Client: The target is the copper chaperone PCu(A)C from a Rhodocyclaceae bacterium, and I have a 93-residue minibinder for it.

Target sequence: MYRYANAVMIGLVLSCTARAEVTVSDAWVRASLPQQRATGAFMKIHSDGERLRLVGASTAVAGVSEIHEMRIENDIARMGPVDGVEIAPGATVELRPGGYHVMLMDLHRALDVGTEVSLELVFEGADGELRRVPVTAAVKPLNMRVGGHRQ

Starting binder: NEAKKILKKIKKAQGLFFVELQNQFDIKIEKAEKKGDEKKEKKIKKLEKILEKIMKSFEKLINFLEKIKDAKILKKIYKIFKKLFGKYFFKYE

Predicted starting complex, target first:
């Protein structure tokens, strides 16, 4: 009994320590059609007290991952890669379809609703050091409006 | 080898195009749902069907292009795609 509880507590502490400077929540990936070779990943990123910059992402399900921004100005949509996303100390930044997002390209397989995708985010701290944060993202339906926009 | 590289560029362009459309649909759906607009909901369903048809047509085209092994033909096709879709998803390339 105590042996299994200790292992779980050690694992949880290590995970919490890895997220002490940054917290990623509400992570999801848009499900893909069988022949679709790209999709988006979306989430909320909070920095506790340090200025951070999201500079990269990777995942085993995609050959290429990039940070993109979509802007709509005067009804014209523009989307493309950016070098990074700034997260001010104490701030929460939302990666969303109409803003910054993680683009997953060269998908190796279709991504099915009800499954999960493991991502690794790369942050650059104020000291210039890179920090890697694991994220588990739920695969969500193409149509976000069903069942309160999450299914 | 050269033909495979050109096809990879075509597939990348198609992928970026679909994600941009999906993002725009998500924004339009959110706006319509906040307003409770029944006419807008019907329009959104129409647009979803059109998007599905576009994705199906691109899938068929990609399958056809995978059978082409002539780099010169694929280069011409890529230039046509770039011209037709460059305004929407090649601006940051």
């Amino acid at each position: 009994m105590y042996r299994y509880a200790n292992a779980v507590m050690i694992g949880l502490v290590l995970s919490c320590t890895a997220r002490a400077e940054v917290t990623v929540s509400d992570a999801w990936v848009r499900a893909s059609l069988p022949q679709q070779r790209a999709t988006g990943a979306f989430m909320k990123i909070h920095s506790d007290g340090e200025r951070l910059r999201l500079v990269g992402a990777s995942t085993a399900v995609a050959g290429v991952s990039e940070i993109h921004e979509m802007r709509i100005e005067n009804d014209i949509a523009r989307m493309g890669p950016v070098d990074g996303v700034e997260i001010a100390p104490g701030a929460t930044v939302e990666l969303r379809p109409g803003g910054y997002h993680v683009m997953l390209m060269d998908l190796h397989r279709a991504l099915d609703v009800g499954t999960e995708v493991s991502l690794e985010l790369v942050f650059e701290g104020a000291d210039g050091e890179l920090r890697r944060v694991p994220v588990t993202a739920a695969v969500k339906p193409l149509n976000m409006r069903v069942g309160g926009h999450r299914q | 080898n050269e033909a495979k590289k050109i096809l990879k560029k075509i597939k990348k362009a198609q992928g970026l195009f679909f994600v941009e459309l999906q993002n725009q649909f998500d924004i339009k759906i959110e706006k319509a749902e906040k307003k409770g607009d029944e006419k807008k909901e019907k329009k959104i369903k129409k647009l979803e069907k059109i998007l599905e048809k576009i994705m199906k047509s691109f899938e068929k085209l990609i399958n056809f292009l995978e059978k082409i092994k002539d780099a010169k033909i694929l280069k011409k096709i890529y230039k046509i795609f770039k011209k037709l879709f460059g305004k929407y998803f090649f601006k940051y390339e």

Where does the binder sit?

Consultant: Its first helix lies across target strands bearing Met70, Met79, Met103 and Arg30. Its second helix meets the target's loops around Leu33 and Asn143, and its tail reaches target Arg78 to Pro81. All structures and binding effects here come from computation, not experiment. Each mutant is made from, and compared with, the best design so far, which I call the template.

Client: Will Lys11 to Thr, Glu59 to Leu and Asn63 to Tyr let the binder engage the target more strongly?

Consultant: No, about as strongly, by prediction. Thr11 still touches target Arg37, without the lysine's like charge. Leu59 extends its contact from target Gln35 to Leu33 and Gln36, and Tyr63 settles against Gln35. The added contact brings no evident benefit, so the template stays.

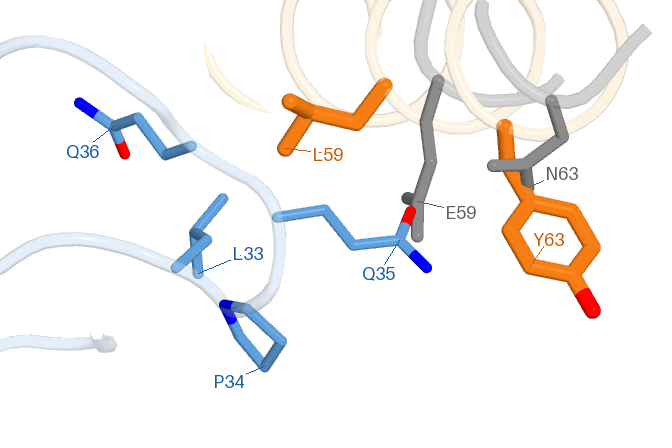
Glu59 to Leu and Asn63 to Tyr, with old side chains gray, new ones orange, and target Leu33, Pro34, Gln35 and Gln36 blue. Here and below, any dashes link polar atoms that lie close in one sampled model; the discussion ignores those that don't recur across predictions.

Client: Is the binder improved by Glu33 to Tyr, Asn63 to Pro and Tyr92 to Leu?

Consultant: It appears not; predicted binding hardly changes. Tyr33 lies against target Arg145 and Arg150, giving up a salt bridge to Arg145 and a hydrogen bond to His149. Pro63 has no lasting contact, and Leu92 lets go of target Arg78 to Pro81, suggesting that the tyrosine there is dispensable.

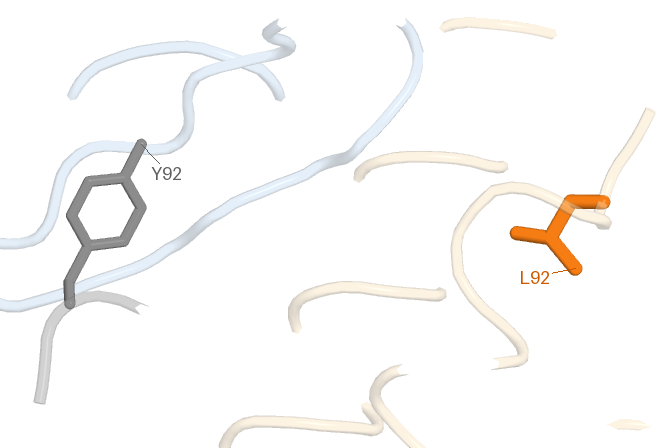
Tyr92 to Leu, with the old binder laid onto the new pose and no target residue near enough to draw.

Client: Do Lys11 to Glu and Val19 to Tyr favour or disfavour binding?

Consultant: They disfavour it in the prediction, although Glu11 forms a salt bridge with target Arg37. Val19 fits against target Ala38, Thr39 and Met103. Tyrosine reaches on to Met79 and His101, while binder Leu16 loses target Met103. The ring is probably too bulky for this spot.

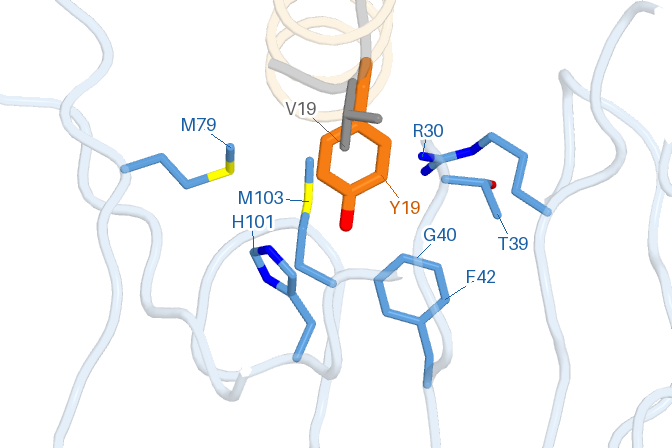
Val19 to Tyr among target Thr39, Met79, His101 and Met103.

Client: What is the net effect of Lys11 to Glu with Glu48 to Gln?

Consultant: No net effect is predicted. This time Glu11 makes no stable contact. Gln48 rests on target Asn143 but lacks the glutamate's hydrogen bond to it and salt bridge to Arg145, so those links seem to matter little.

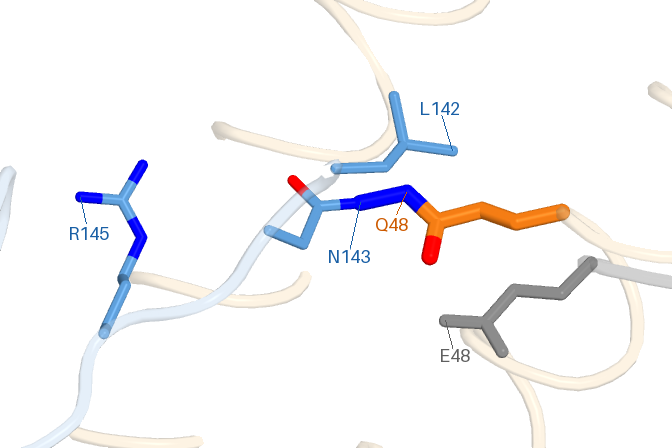
Glu48 to Gln beside target Leu142, Asn143 and Arg145.

Client: How do Asn23 to Gln, Gln24 to Thr and Glu48 to Tyr affect affinity?

Consultant: There is no discernible effect on computed affinity. The longer Gln23 trades a hydrogen bond with target Arg30 for bonds to His101 and the Gly98 backbone. Thr24 draws back from target Met70 and Ala77, and Tyr48 only grazes target Leu142 and Asn143. Gains and losses may cancel.

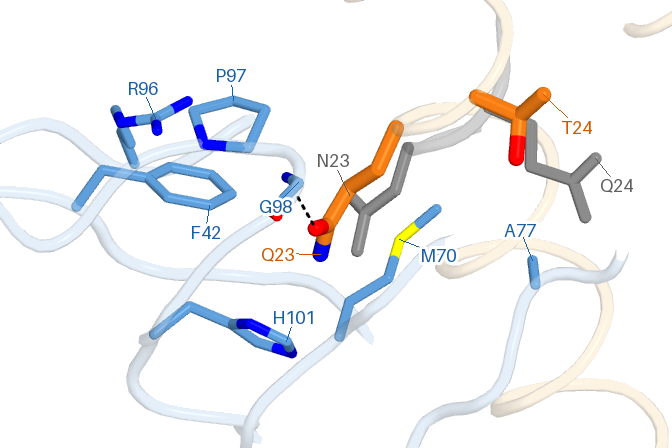
Asn23 to Gln and Gln24 to Thr near target Met70, Ala77, Gly98 and His101.

Client: Will Glu33 to Lys and Met55 to Gln make the binder hold more strongly?

Consultant: No, the modelled hold is about the same. Reversing the charge at 33 removes the links to target Arg145 and His149. Polar Gln55 only brushes target Leu33, where methionine sat snugly. Both losses appear tolerable in this template.

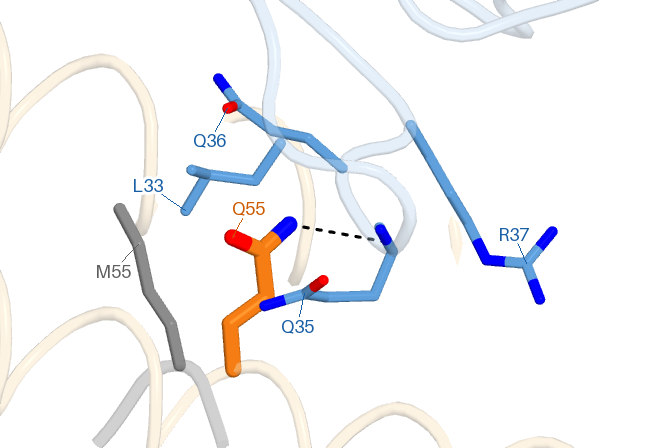
Met55 to Gln beside target Leu33, Gln35 and Gln36.

Client: Is the binder improved by Lys11 to Glu, Val19 to Arg and Ile29 to Ala?

Consultant: It appears not; predicted binding worsens greatly. No reliable placement emerges, so there are no new contacts to read. Glu11 is tolerated in an earlier mutant, and I suspect Arg19, which puts a long, charged chain where valine meets target Ala38 and Met103. Trimming Ile29, which leans on target Arg145, could contribute.

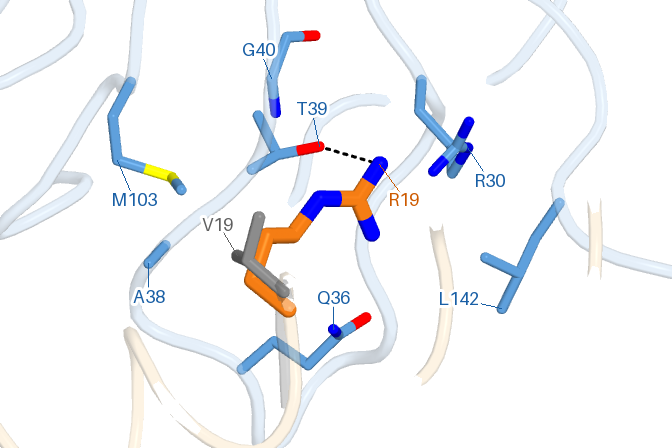
Val19 to Arg with target Arg30, Ala38, Thr39 and Met103.

Client: Do Lys8 to Asn and Gln24 to Val favour or disfavour binding?

Consultant: They are predicted to do neither. Position 8 is at the fringe with either side chain. Val24 keeps target Met70 but loses Ala77, while binder Phe18, Glu20 and Met55 pick up contacts. Glutamine's amide seems unnecessary at 24.

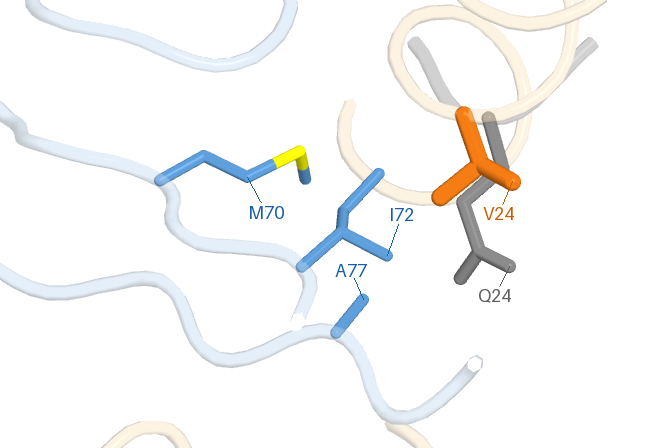
Gln24 to Val near target Met70, Ile72 and Ala77.

Client: What is the net effect of Met55 to Leu and Tyr92 to Lys?

Consultant: A net gain in predicted binding, and this mutant becomes the template. Leu55 keeps the contact with target Leu33. Lys92 retains only target Pro81 from the stretch that tyrosine covered. Meanwhile binder Tyr88 gains a backbone-to-backbone hydrogen bond with target Met79, Phe89 lies against that methionine, and Phe90 reaches target Arg71. The tail may be settling better along the strand, though neither mutation can be credited alone.

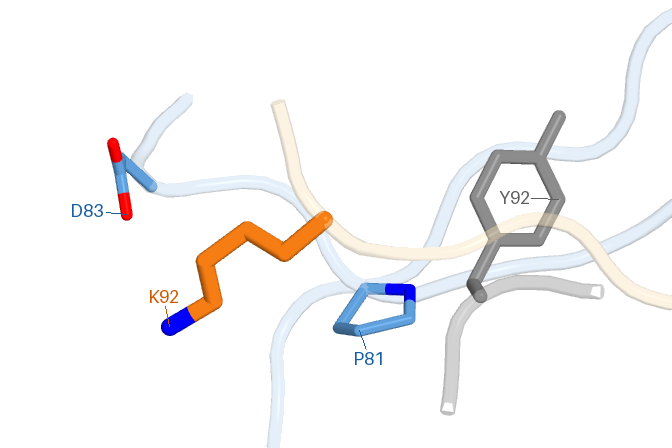
Tyr92 to Lys near target Pro81 and Asp83, with the old binder laid onto the new pose.

Client: How do Gln22 to Asp and Lys34 to Asn affect affinity?

Consultant: Computed affinity decreases sharply. Gln22 spans target Arg30 and Leu142, whereas the shorter aspartate touches only Arg30 and forms no salt bridge. Position 34 has no regular partner before or after, so Asp22 is the likelier cause, though the visible change is small for such a loss.

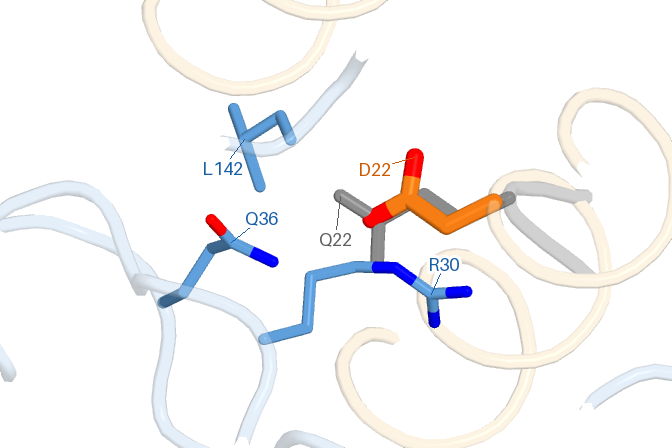
Gln22 to Asp beside target Arg30, Gln36 and Leu142.

Client: Will Ile27 to Gln and Ile29 to Asp let the binder engage more strongly?

Consultant: No, less strongly, by prediction. Ile27 sits on target Met70 and Gly98, and Ile29 on target Arg145. Both polar replacements merely skim those partners, even though aspartate is opposite in charge to the arginine. Losing nonpolar contact is a plausible reason.

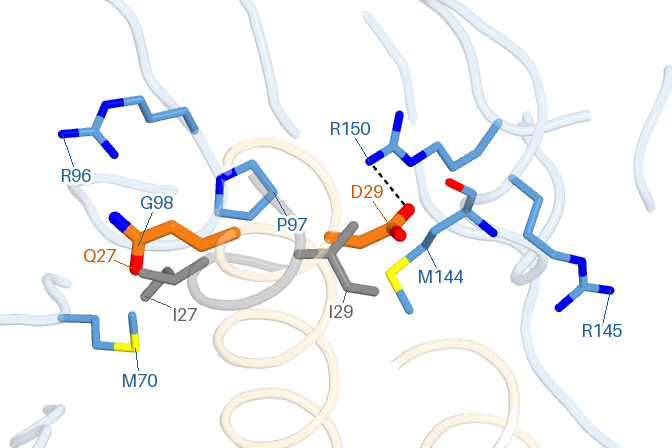
Ile27 to Gln and Ile29 to Asp near target Met70, Gly98 and Arg145.

Client: Is the binder improved by Gln22 to Tyr and Phe90 to Leu?

Consultant: It appears not; modelled binding is far worse. Tyr22 keeps target Arg30 and Leu142 as neighbours. Phe90 covers target Glu69, Arg71 and Arg78 to Gly80, with a backbone hydrogen bond to Met79, but Leu90 scarcely reaches Arg78. That suggests a lost anchor, although the bulk of Tyr22 may also cost something.

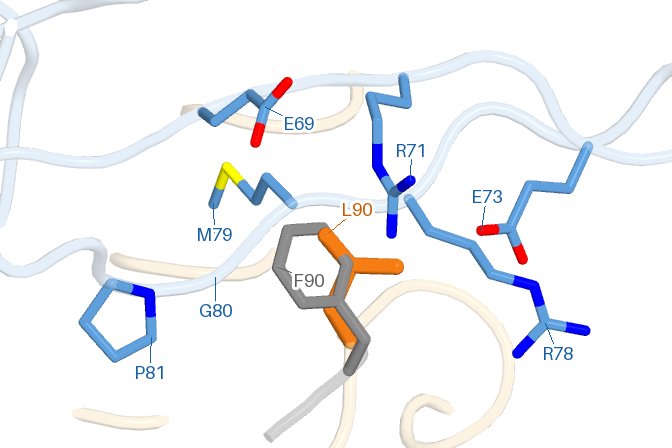
Phe90 to Leu with target Glu69, Arg71, Arg78 and Met79.

Client: Does Phe90 to Leu favour or disfavour binding when paired with Leu55 to Met?

Consultant: The pair disfavours predicted binding. Met55 has only a faint contact with target Leu33. Leu90 lies on target Ile76 and Arg78, and both it and binder Tyr88 lose their backbone bonds to target Met79. Both Leu90 mutants fare badly, so the flat aromatic ring may help hold the tail against the strand.

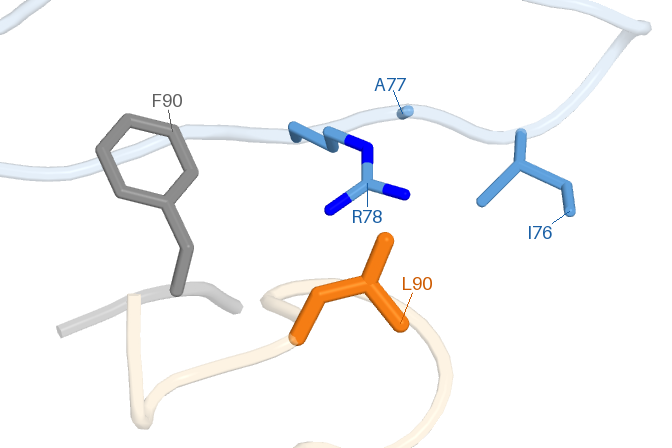
Phe90 to Leu near target Ile76, Ala77 and Arg78, with the old binder laid onto the new pose.

Client: What is the net effect of Glu38 to Tyr and Glu59 to Tyr?

Consultant: A net loss in computed binding. Position 38 stays off the target, and Tyr59 touches target Gln35 as glutamate did. Elsewhere binder Phe90 loses target Arg71, while binder Glu30 gains a salt bridge to target Arg145. These contacts do not clearly explain the loss.

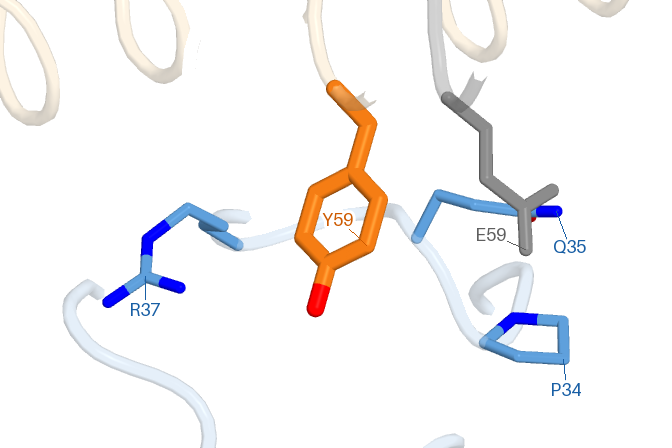
Glu59 to Tyr beside target Pro34, Gln35 and Arg37.

Client: How do Asn23 to Glu, Asp26 to Val and Glu30 to Asp affect affinity?

Consultant: Predicted affinity shows no discernible change. Val26 gives up the salt bridge with target Arg30 and meets Leu142, but Glu23 takes over that bridge. Asp30 adds another with target Arg145. The acidic partner for Arg30 can apparently come from either of these neighbouring helical turns.

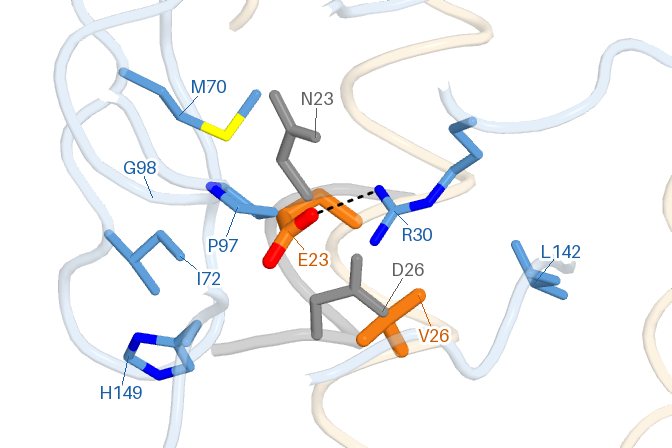
Asn23 to Glu and Asp26 to Val near target Arg30, Met70, Pro97 and Leu142.

Client: Will Glu20 to Val, Ile29 to Phe and Glu59 to Asp let the binder engage more strongly?

Consultant: Yes, more strongly in the prediction, and this becomes the template. Val20 replaces a charged side chain against target Met79 with a nonpolar one, which should suit methionine. Phe29 rests on target Asn143 instead of Arg145. Asp59 keeps target Gln35 and adds a salt bridge to Arg37. Any of these could contribute, since they arrive together.

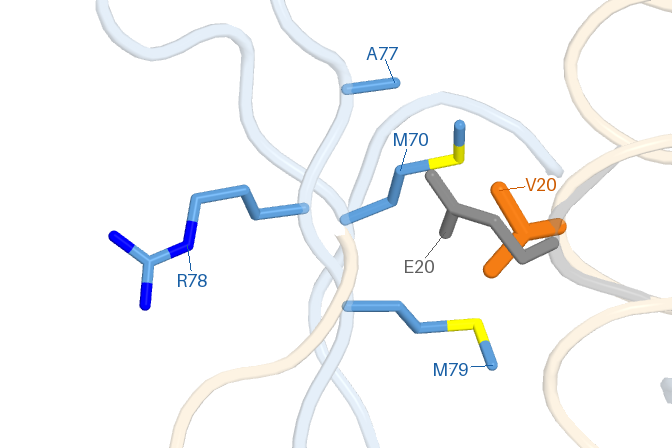
Glu20 to Val beside target Met70, Ala77, Arg78 and Met79.

Client: Is the binder improved by Gln24 to Thr and Tyr88 to Val?

Consultant: It appears not; predicted binding worsens. Thr24 loses most of its contact with target Met70 and Ala77. Val88 loses target Ile76 and the backbone bond to Met79, and binder Lys87 and Phe89 lose their hydrogen bonds to target Arg78. As Thr24 is tolerated in an earlier mutant, the loosened tail is the likelier cause.

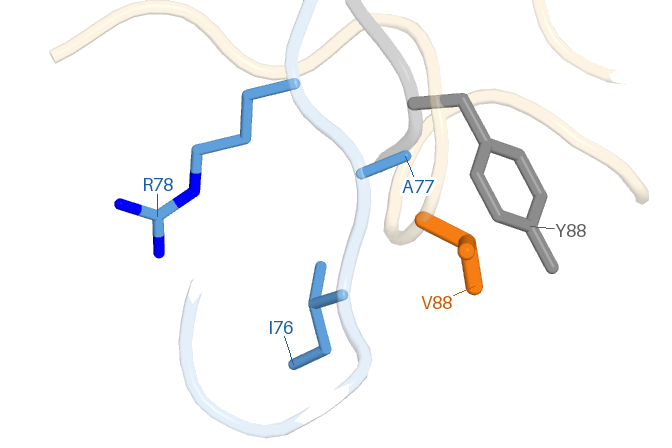
Tyr88 to Val near target Ile76, Ala77 and Arg78.

Client: Do Phe18 to His, Asp59 to Arg and Ile62 to Gln favour or disfavour binding?

Consultant: They strongly disfavour modelled binding. His18 still meets target Gln36, but Arg59 forfeits the salt bridge to target Arg37, and Gln62 leaves that same arginine, on which isoleucine rested. Binder Leu55 also loses target Leu33. Reversed charge and lost nonpolar contact probably loosen the hold on this loop.

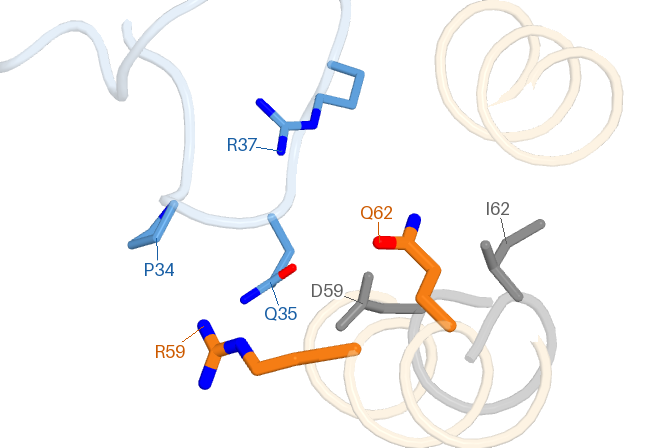
Asp59 to Arg and Ile62 to Gln beside target Pro34, Gln35 and Arg37.

Client: Which design is best overall?

Consultant: The one carrying Glu20 to Val, Ile29 to Phe, Met55 to Leu, Glu59 to Asp and Tyr92 to Lys. It is predicted to bind far better than the start, with a confidently modelled interface.

Final binder: NEAKKILKKIKKAQGLFFVVLQNQFDIKFEKAEKKGDEKKEKKIKKLEKILEKILKSFDKLINFLEKIKDAKILKKIYKIFKKLFGKYFFKKE

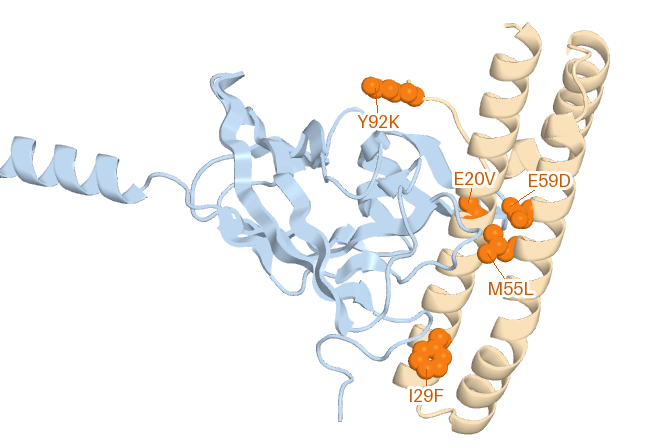
The final complex, with the target pale blue, the binder pale orange, and side chains that differ from the start as orange spheres.

Client: What does this target want from a binder?

Consultant: On the binder's first helix, the predictions favour nonpolar side chains along the target's methionine-rich face: Leu16, compact Val19 and Val20, and Ile27. Beside them, they favour Gln22 reaching target Arg30 and Leu142, an acid such as Asp26 for Arg30, and a sizeable hydrophobic residue at 29.

On the second helix, they favour Leu55 against target Leu33, with Asp59 and Ile62 meeting target Arg37. In the tail, they favour aromatic Tyr88 and Phe90, whose backbones pair with target Met79, and Lys92, which forms a salt bridge with target Asp83 in the final design.

Binder positions 23, 33, 48 and 63 appear permissive. The changes to avoid are bulk or charge at 19, aspartate or tyrosine at 22, polar residues at 27, 29 and 62, arginine or tyrosine at 59, and aliphatic replacements at 88 and 90. Every mutant combines mutations, so each of these preferences remains an inference.